Scientist: The target is a bacterial acylphosphatase: MSETRYFRVSGTVQGVGFRVATQQTARRLSLAGWVRNRADGDVELVAAGKPRALDELTDWLHAGPAAARVTHVAVETGAPASSPDLADPFAVI

The starting nanobody, numbered sequentially, is: QVQLQESGGGLVQAGGSLRLSCAASGNSFDLYYMGWYRQAPGKEREFVAAIFLYGTTNYADSVKGRFTISRDNAKNTVYLQMNSLKPEDTAVYYCASGKGKYWGQGTQVTVSS

Co-folded model of the target and the binder:
Amino acid sequence: MSETRYFRVSGTVQGVGFRVATQQTARRLSLAGWVRNRADGDVELVAAGKPRALDELTDWLHAGPAAARVTHVAVETGAPASSPDLADPFAVI
Amino acid sequence: QVQLQESGGGLVQAGGSLRLSCAASGNSFDLYYMGWYRQAPGKEREFVAAIFLYGTTNYADSVKGRFTISRDNAKNTVYLQMNSLKPEDTAVYYCASGKGKYWGQGTQVTVSS
């Protein structure tokens, strides 16, 4: 069984290795999807796979890499309309 | 804001077990990552264990295999199961949230020989 989640991560999250660290974590968890920077300073991502792996990713996103300062994580079921196709393996875009 | 209330401390013989509880209230982001620290007399406060909302855990090397952190999200309560206790585990144990932003008052754990 597979689930898709969309995440929006706020804080000091760009320019701190967040996207690469997210890719590494998602790949370790066998999740497909993508991560990218937003113009407003947030990081956004879509991840798909086993619910337990998505839960573990959600925990990880609340911390991020050492240089990041996460202040909020919004989580939604599914992917936004017109979002990029899921990459396998998980990709930075 | 966040309120943290520890319980379960006490006196126990070496090799024994004790279970600490931390009842929490506050906003969901500040309670997402919760844990335990300890401070022995004359020493700096040190990390013991922590747990994220979905159960990802971290442990100090000195307690791995002996201590287990868990949480009951319906009760907003975090637990520390301490097994195979040693005199070196004697300390005041503090519940913490928000990576040290909020602290409880502490509960004394004393392990006798």

All structures and binding changes here are computed predictions, not laboratory measurements.

Does the binder attach better after Y32->V in its CDR1?

Colleague: No, it is predicted to attach far less well. The tyrosine hydrogen-bonds to the target's D59 and rests against D59 and H62, both on a helix. With valine, no reliable binding position emerges. Valine is short and has no polar group, so it probably cannot replace those contacts. The starting design remains the running best.

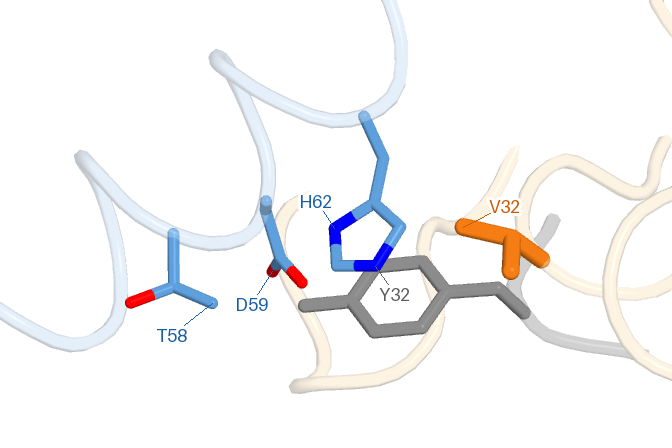
Y32->V beside target T58, D59 and H62, with the old side chain gray, the new one orange and target residues blue. Here and below, any dashes link polar atoms that lie close in one sampled model; the text goes by what most predictions agree on, which may be fewer bonds.

Scientist: Do F52->Y and Y54->F together, in CDR2, weaken or strengthen the grip?

Colleague: Neither, the predicted grip is essentially unchanged. Binder position 52 still lies against target D59, H62 and A63. Position 54 still covers target D55, T58 and D59, and its backbone keeps a hydrogen bond to D59. That suggests the rings matter more than the hydroxyls. The pair is not kept.

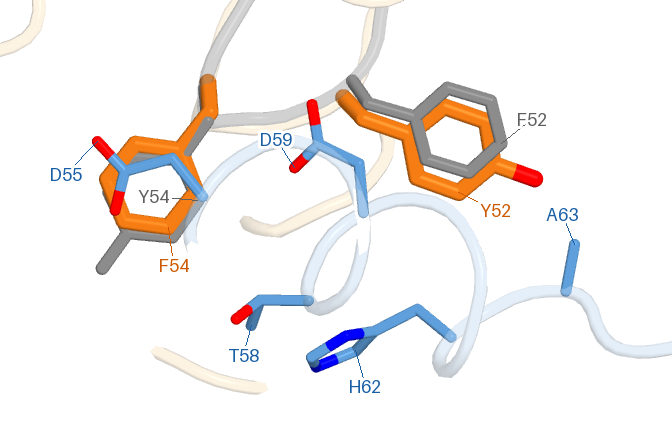
F52->Y and Y54->F with target D55, T58, D59, H62 and A63.

Scientist: How does Y32->R with Y54->W rank against the running best?

Colleague: Far below it in predicted binding. Both tyrosines touch target D59, and without them the binder has no convincing placement. Arginine might seem a natural partner for aspartate, but this round cannot separate its effect from the tryptophan's.

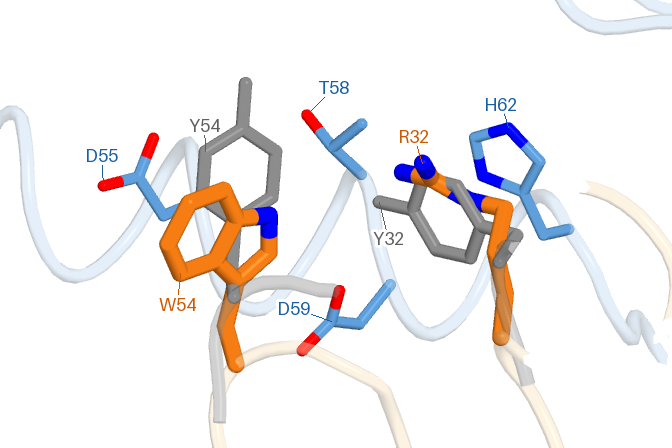
Y32->R and Y54->W with target D55, T58, D59 and H62.

Scientist: With Y54->W alone, does it attach better?

Colleague: No, it is expected to attach less well, and its placement is again uncertain. The larger ring may fit poorly where tyrosine lies over target D55, T58 and D59. The loss is smaller than the pair's, which suggests that arginine at binder position 32 does harm of its own.

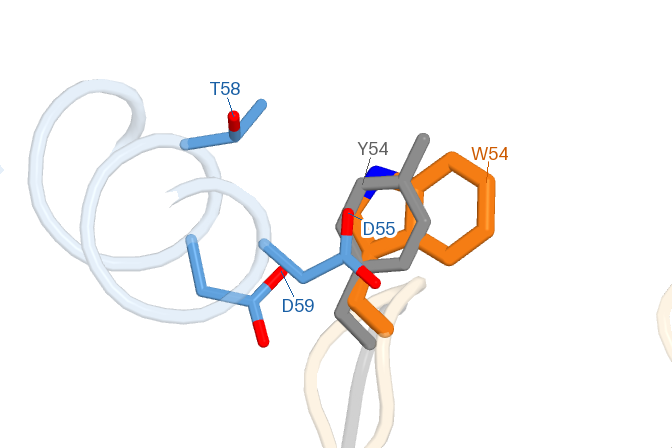
Y54->W beside target D55, T58 and D59.

Scientist: What does F29->N, in CDR1, do to the grip?

Colleague: It strengthens the predicted grip. Phenylalanine leans on target H62, T71 and H72. Asparagine stays against H72 and forms hydrogen bonds to it and to the backbone of T71. This target strand seems to suit a small polar partner better than a hydrophobic ring. The running best now carries N29.

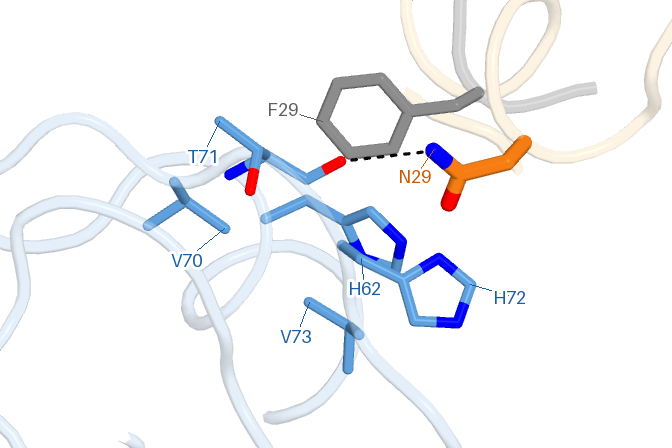
F29->N with target H62, V70, T71, H72 and V73.

Scientist: Where does N29->R with Y54->S rank?

Colleague: Far below the new running best in modelled binding, with no dependable arrangement on the target. The pair removes both the amide that bonds to the target strand and the ring that covers the helix. Either loss could be responsible.

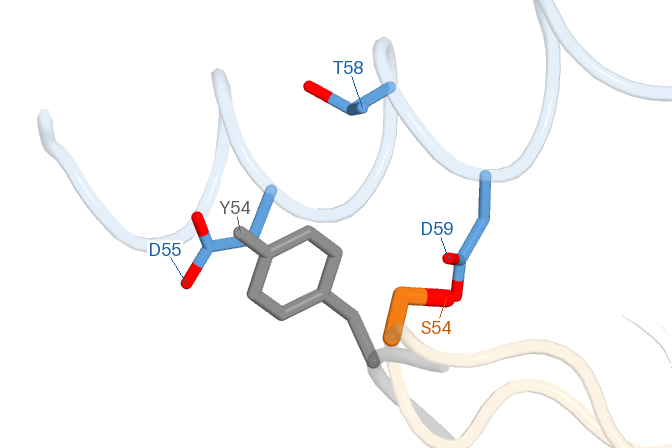
Y54->S near target D55, T58 and D59, with the variant laid onto the earlier design's pose.

Scientist: Does K99->F, in CDR3, make it attach better?

Colleague: No, predicted attachment is much poorer. The lysine hydrogen-bonds to the target backbone at H62 and V70, whereas the variant cannot be placed with confidence. A phenyl ring cannot donate such bonds to backbone carbonyls, which is a likely cause.

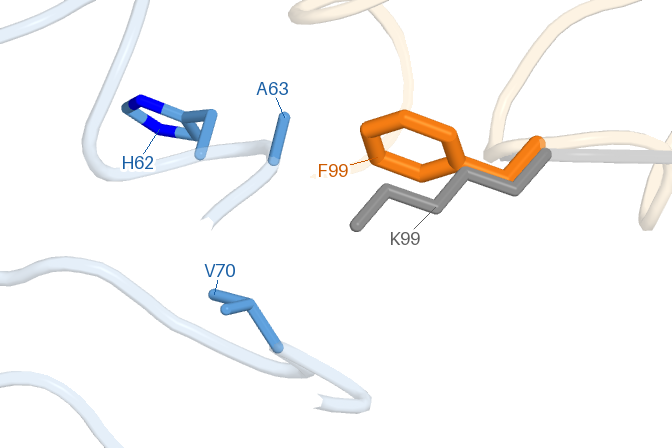
K99->F near target H62, A63 and V70, with the variant overlaid on the earlier design's pose.

Scientist: Does Y54->K tighten or loosen the hold?

Colleague: It loosens the computed hold greatly, leaving no clear binding position. Target D55 and D59 are acidic, so a positive charge looks attractive here. Apparently a flexible lysine cannot substitute for the flat surface that tyrosine lays across them and T58.

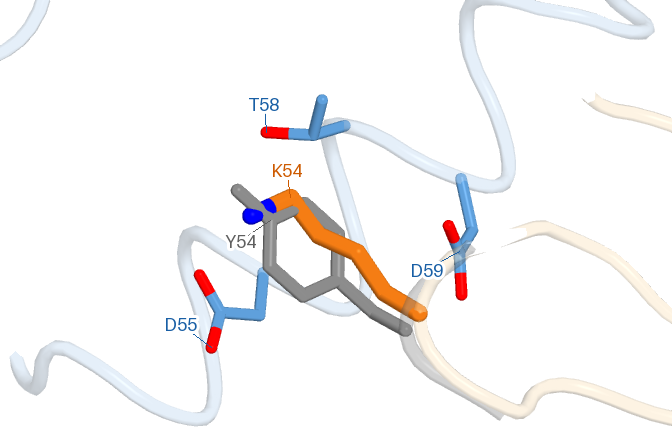
Y54->K beside target D55, T58 and D59.

Scientist: How does Y32->H compare with the running best?

Colleague: It ranks above it in predicted binding. Tyrosine here touches target T58, D59 and H62, bonding to D59's side chain and backbone. Histidine hydrogen-bonds to both D59 and H62 while resting against H62, plausibly because its compact ring can donate and accept. Elsewhere, binder N29 gains a bond to the backbone of target V73, and binder K99 loses its bond to target V70. H32 is carried forward with N29.

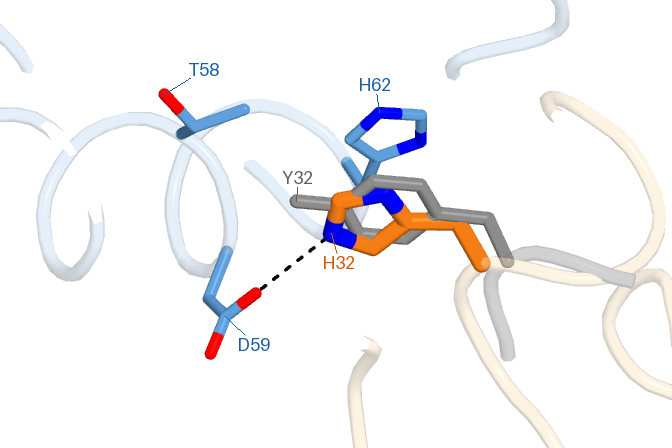
Y32->H beside target T58, D59 and H62.

Scientist: Is attachment better after G55->V, in CDR2?

Colleague: No, it is predicted to be far worse. The backbone hydrogen bond to target D59 survives, and valine even adds contact with target E56, so the contacts don't explain the drop. Perhaps the loop needs a shape that glycine adopts more easily.

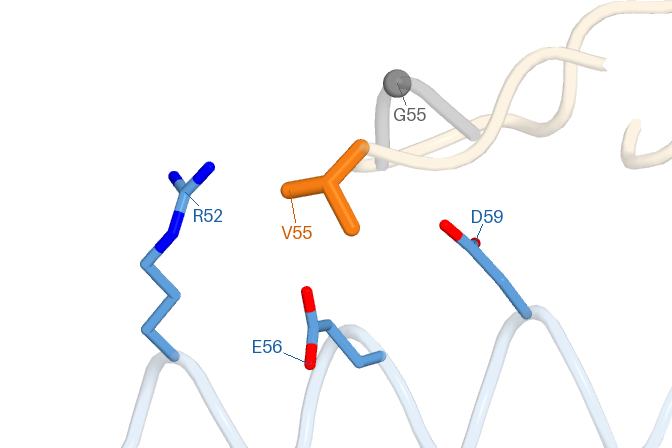
G55->V with target R52, E56 and D59.

Scientist: Does L53->I, in the same loop, weaken or strengthen the grip?

Colleague: It weakens the modelled grip. Leucine and isoleucine both only graze target D59, so the contacts offer no reason. Branching closer to the backbone might disturb the loop.

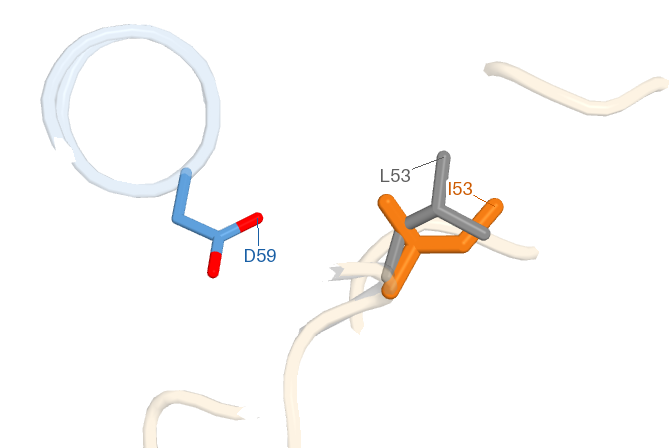
L53->I beside target D59.

Scientist: Where does K99->V stand?

Colleague: Far below the running best in predicted binding. Lysine still bonds to the backbone of target H62, and with valine the binder finds no settled position. As with phenylalanine, the side chain has no hydrogen-bond donor, which supports a role for lysine's long reach and charged tip.

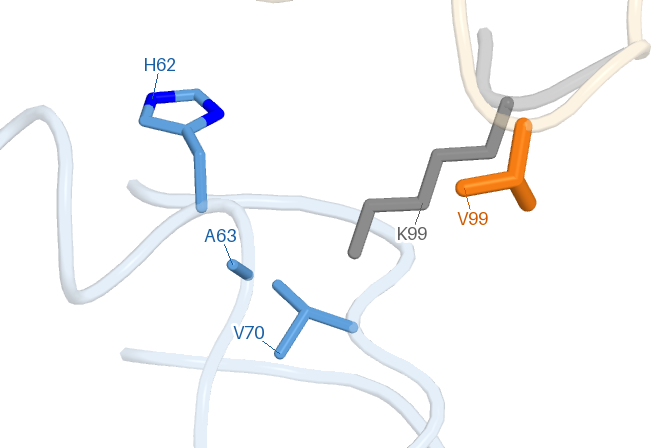
K99->V near target H62, A63 and V70, with the variant superimposed on the earlier design's pose.

Scientist: Does it attach better with L53->I and Y54->L together?

Colleague: No, it is expected to attach much less well, and no trustworthy complex emerges. Leucine may cover target D55, T58 and D59 less effectively than a ring does. But L53->I is already unfavorable alone, so Y54->L cannot take all the blame.

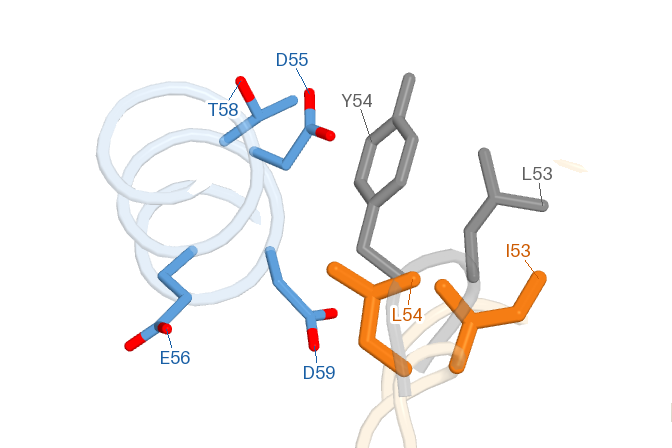
L53->I and Y54->L with target D55, E56, T58 and D59.

Scientist: What happens to the grip with F52->Y and T56->R, both in CDR2?

Colleague: It is predicted to strengthen. Tyrosine keeps phenylalanine's contacts with target D59, H62 and A63. Arginine loses threonine's side-chain hydrogen bond to D59, but retains the backbone bond and the packing. Its charge may complement the acidic helix, although the contacts show no obvious gain and neither mutation appears alone. Both join the running best.

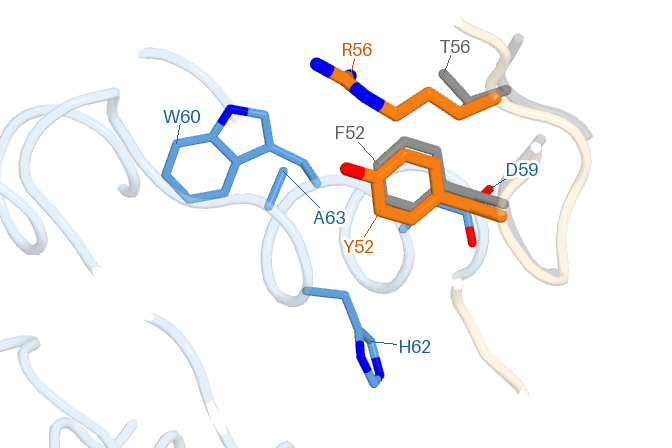
F52->Y and T56->R with target D59, W60, H62 and A63.

Scientist: How does N29->V rank against that design?

Colleague: Below it in computed binding. Asparagine sits against target H72 and hydrogen-bonds to it and to the backbone of V73. Valine merely brushes H72, again suggesting that this strand favors a polar partner.

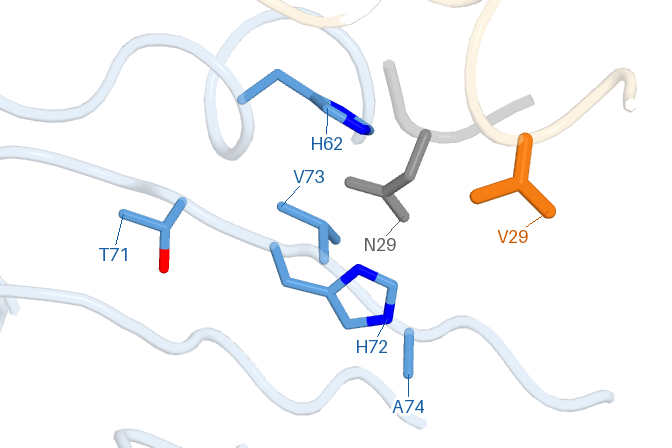
N29->V with target H62, T71, H72, V73 and A74.

Scientist: Does N58->D, in the binder's CDR2, improve attachment?

Colleague: No, predicted attachment is about as before. Neither residue makes lasting contact with the target, which probably explains why the added charge matters little. The binder keeps N58.

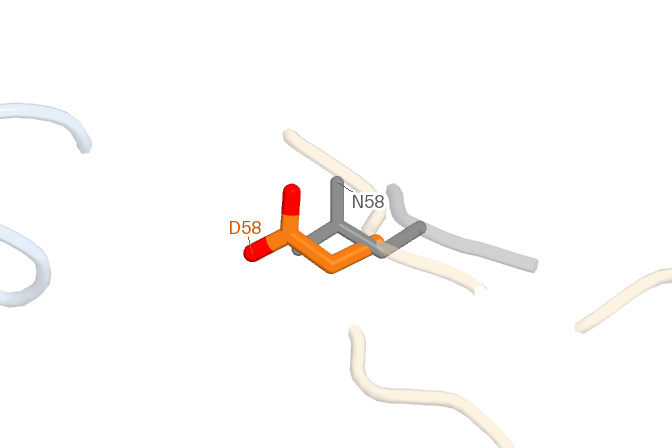
N58->D, with no target residue close enough to be drawn.

Scientist: Does R56->V weaken or strengthen the grip?

Colleague: It weakens the predicted grip sharply. Valine still touches target D59, but the backbone hydrogen bond to it disappears. Threonine and arginine both support that bond, so its loss may matter, along with the loss of a polar side chain beside an acidic surface.

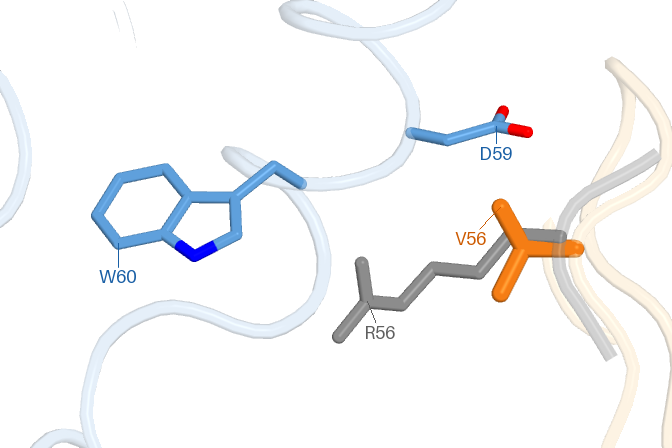
R56->V beside target D59 and W60.

Scientist: Where does Y52->N with L53->F rank?

Colleague: Far below the running best in predicted binding, with no credible placement. Asparagine removes the ring lying against target D59, H62 and A63, while phenylalanine adds bulk where leucine hardly reaches D59. Their effects cannot be separated, and neither is kept.

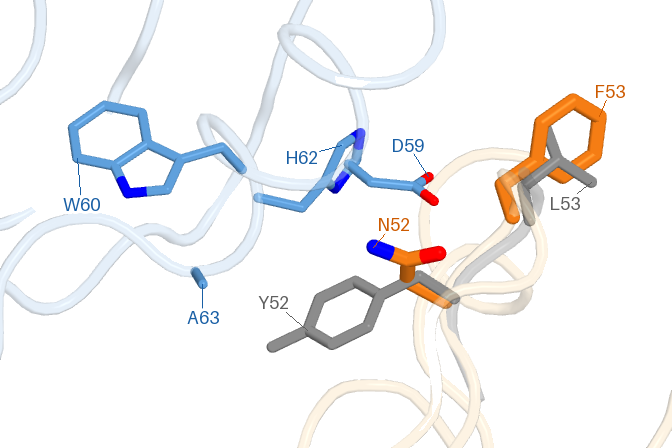
Y52->N and L53->F near target D59, W60, H62 and A63, with the variant laid onto the earlier design's pose.

Scientist: Which design is best overall?

Colleague: The one carrying F29->N, Y32->H, F52->Y and T56->R. It is predicted to bind far better than the start, with a confidently modelled interface. Its sequence is: QVQLQESGGGLVQAGGSLRLSCAASGNSNDLHYMGWYRQAPGKEREFVAAIYLYGRTNYADSVKGRFTISRDNAKNTVYLQMNSLKPEDTAVYYCASGKGKYWGQGTQVTVSS

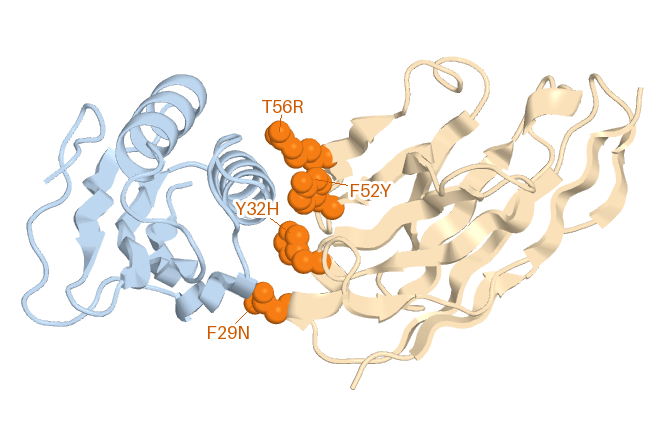
The whole final complex, with the target pale blue, the binder pale orange and side chains that differ from the start as orange spheres.

Scientist: What does this target want from a binder?

Colleague: The predictions favor a binder that surrounds D59 and H62 on the target helix and reaches the strand at H72 and V73. In CDR1, they favor compact hydrogen-bonding side chains: asparagine at 29 for the strand, and histidine at 32 to bridge target D59 and H62.

In CDR2, they favor tyrosine or phenylalanine at 52 and 54, lying against the helix, while the backbone of binder residues 54 to 56 bonds to target D59. Leucine at 53 and glycine at 55 are worth preserving, and arginine at 56 is favored, at least alongside tyrosine at 52. In CDR3, they favor lysine at 99, which reaches the target backbone at H62.

The predictions argue against valine at binder positions 29, 32, 55 and 56, hydrophobic replacements at 99, and tryptophan or lysine at 54. Even beside this acidic helix, positive charge is not expected to make up for the loss of a well-fitted ring.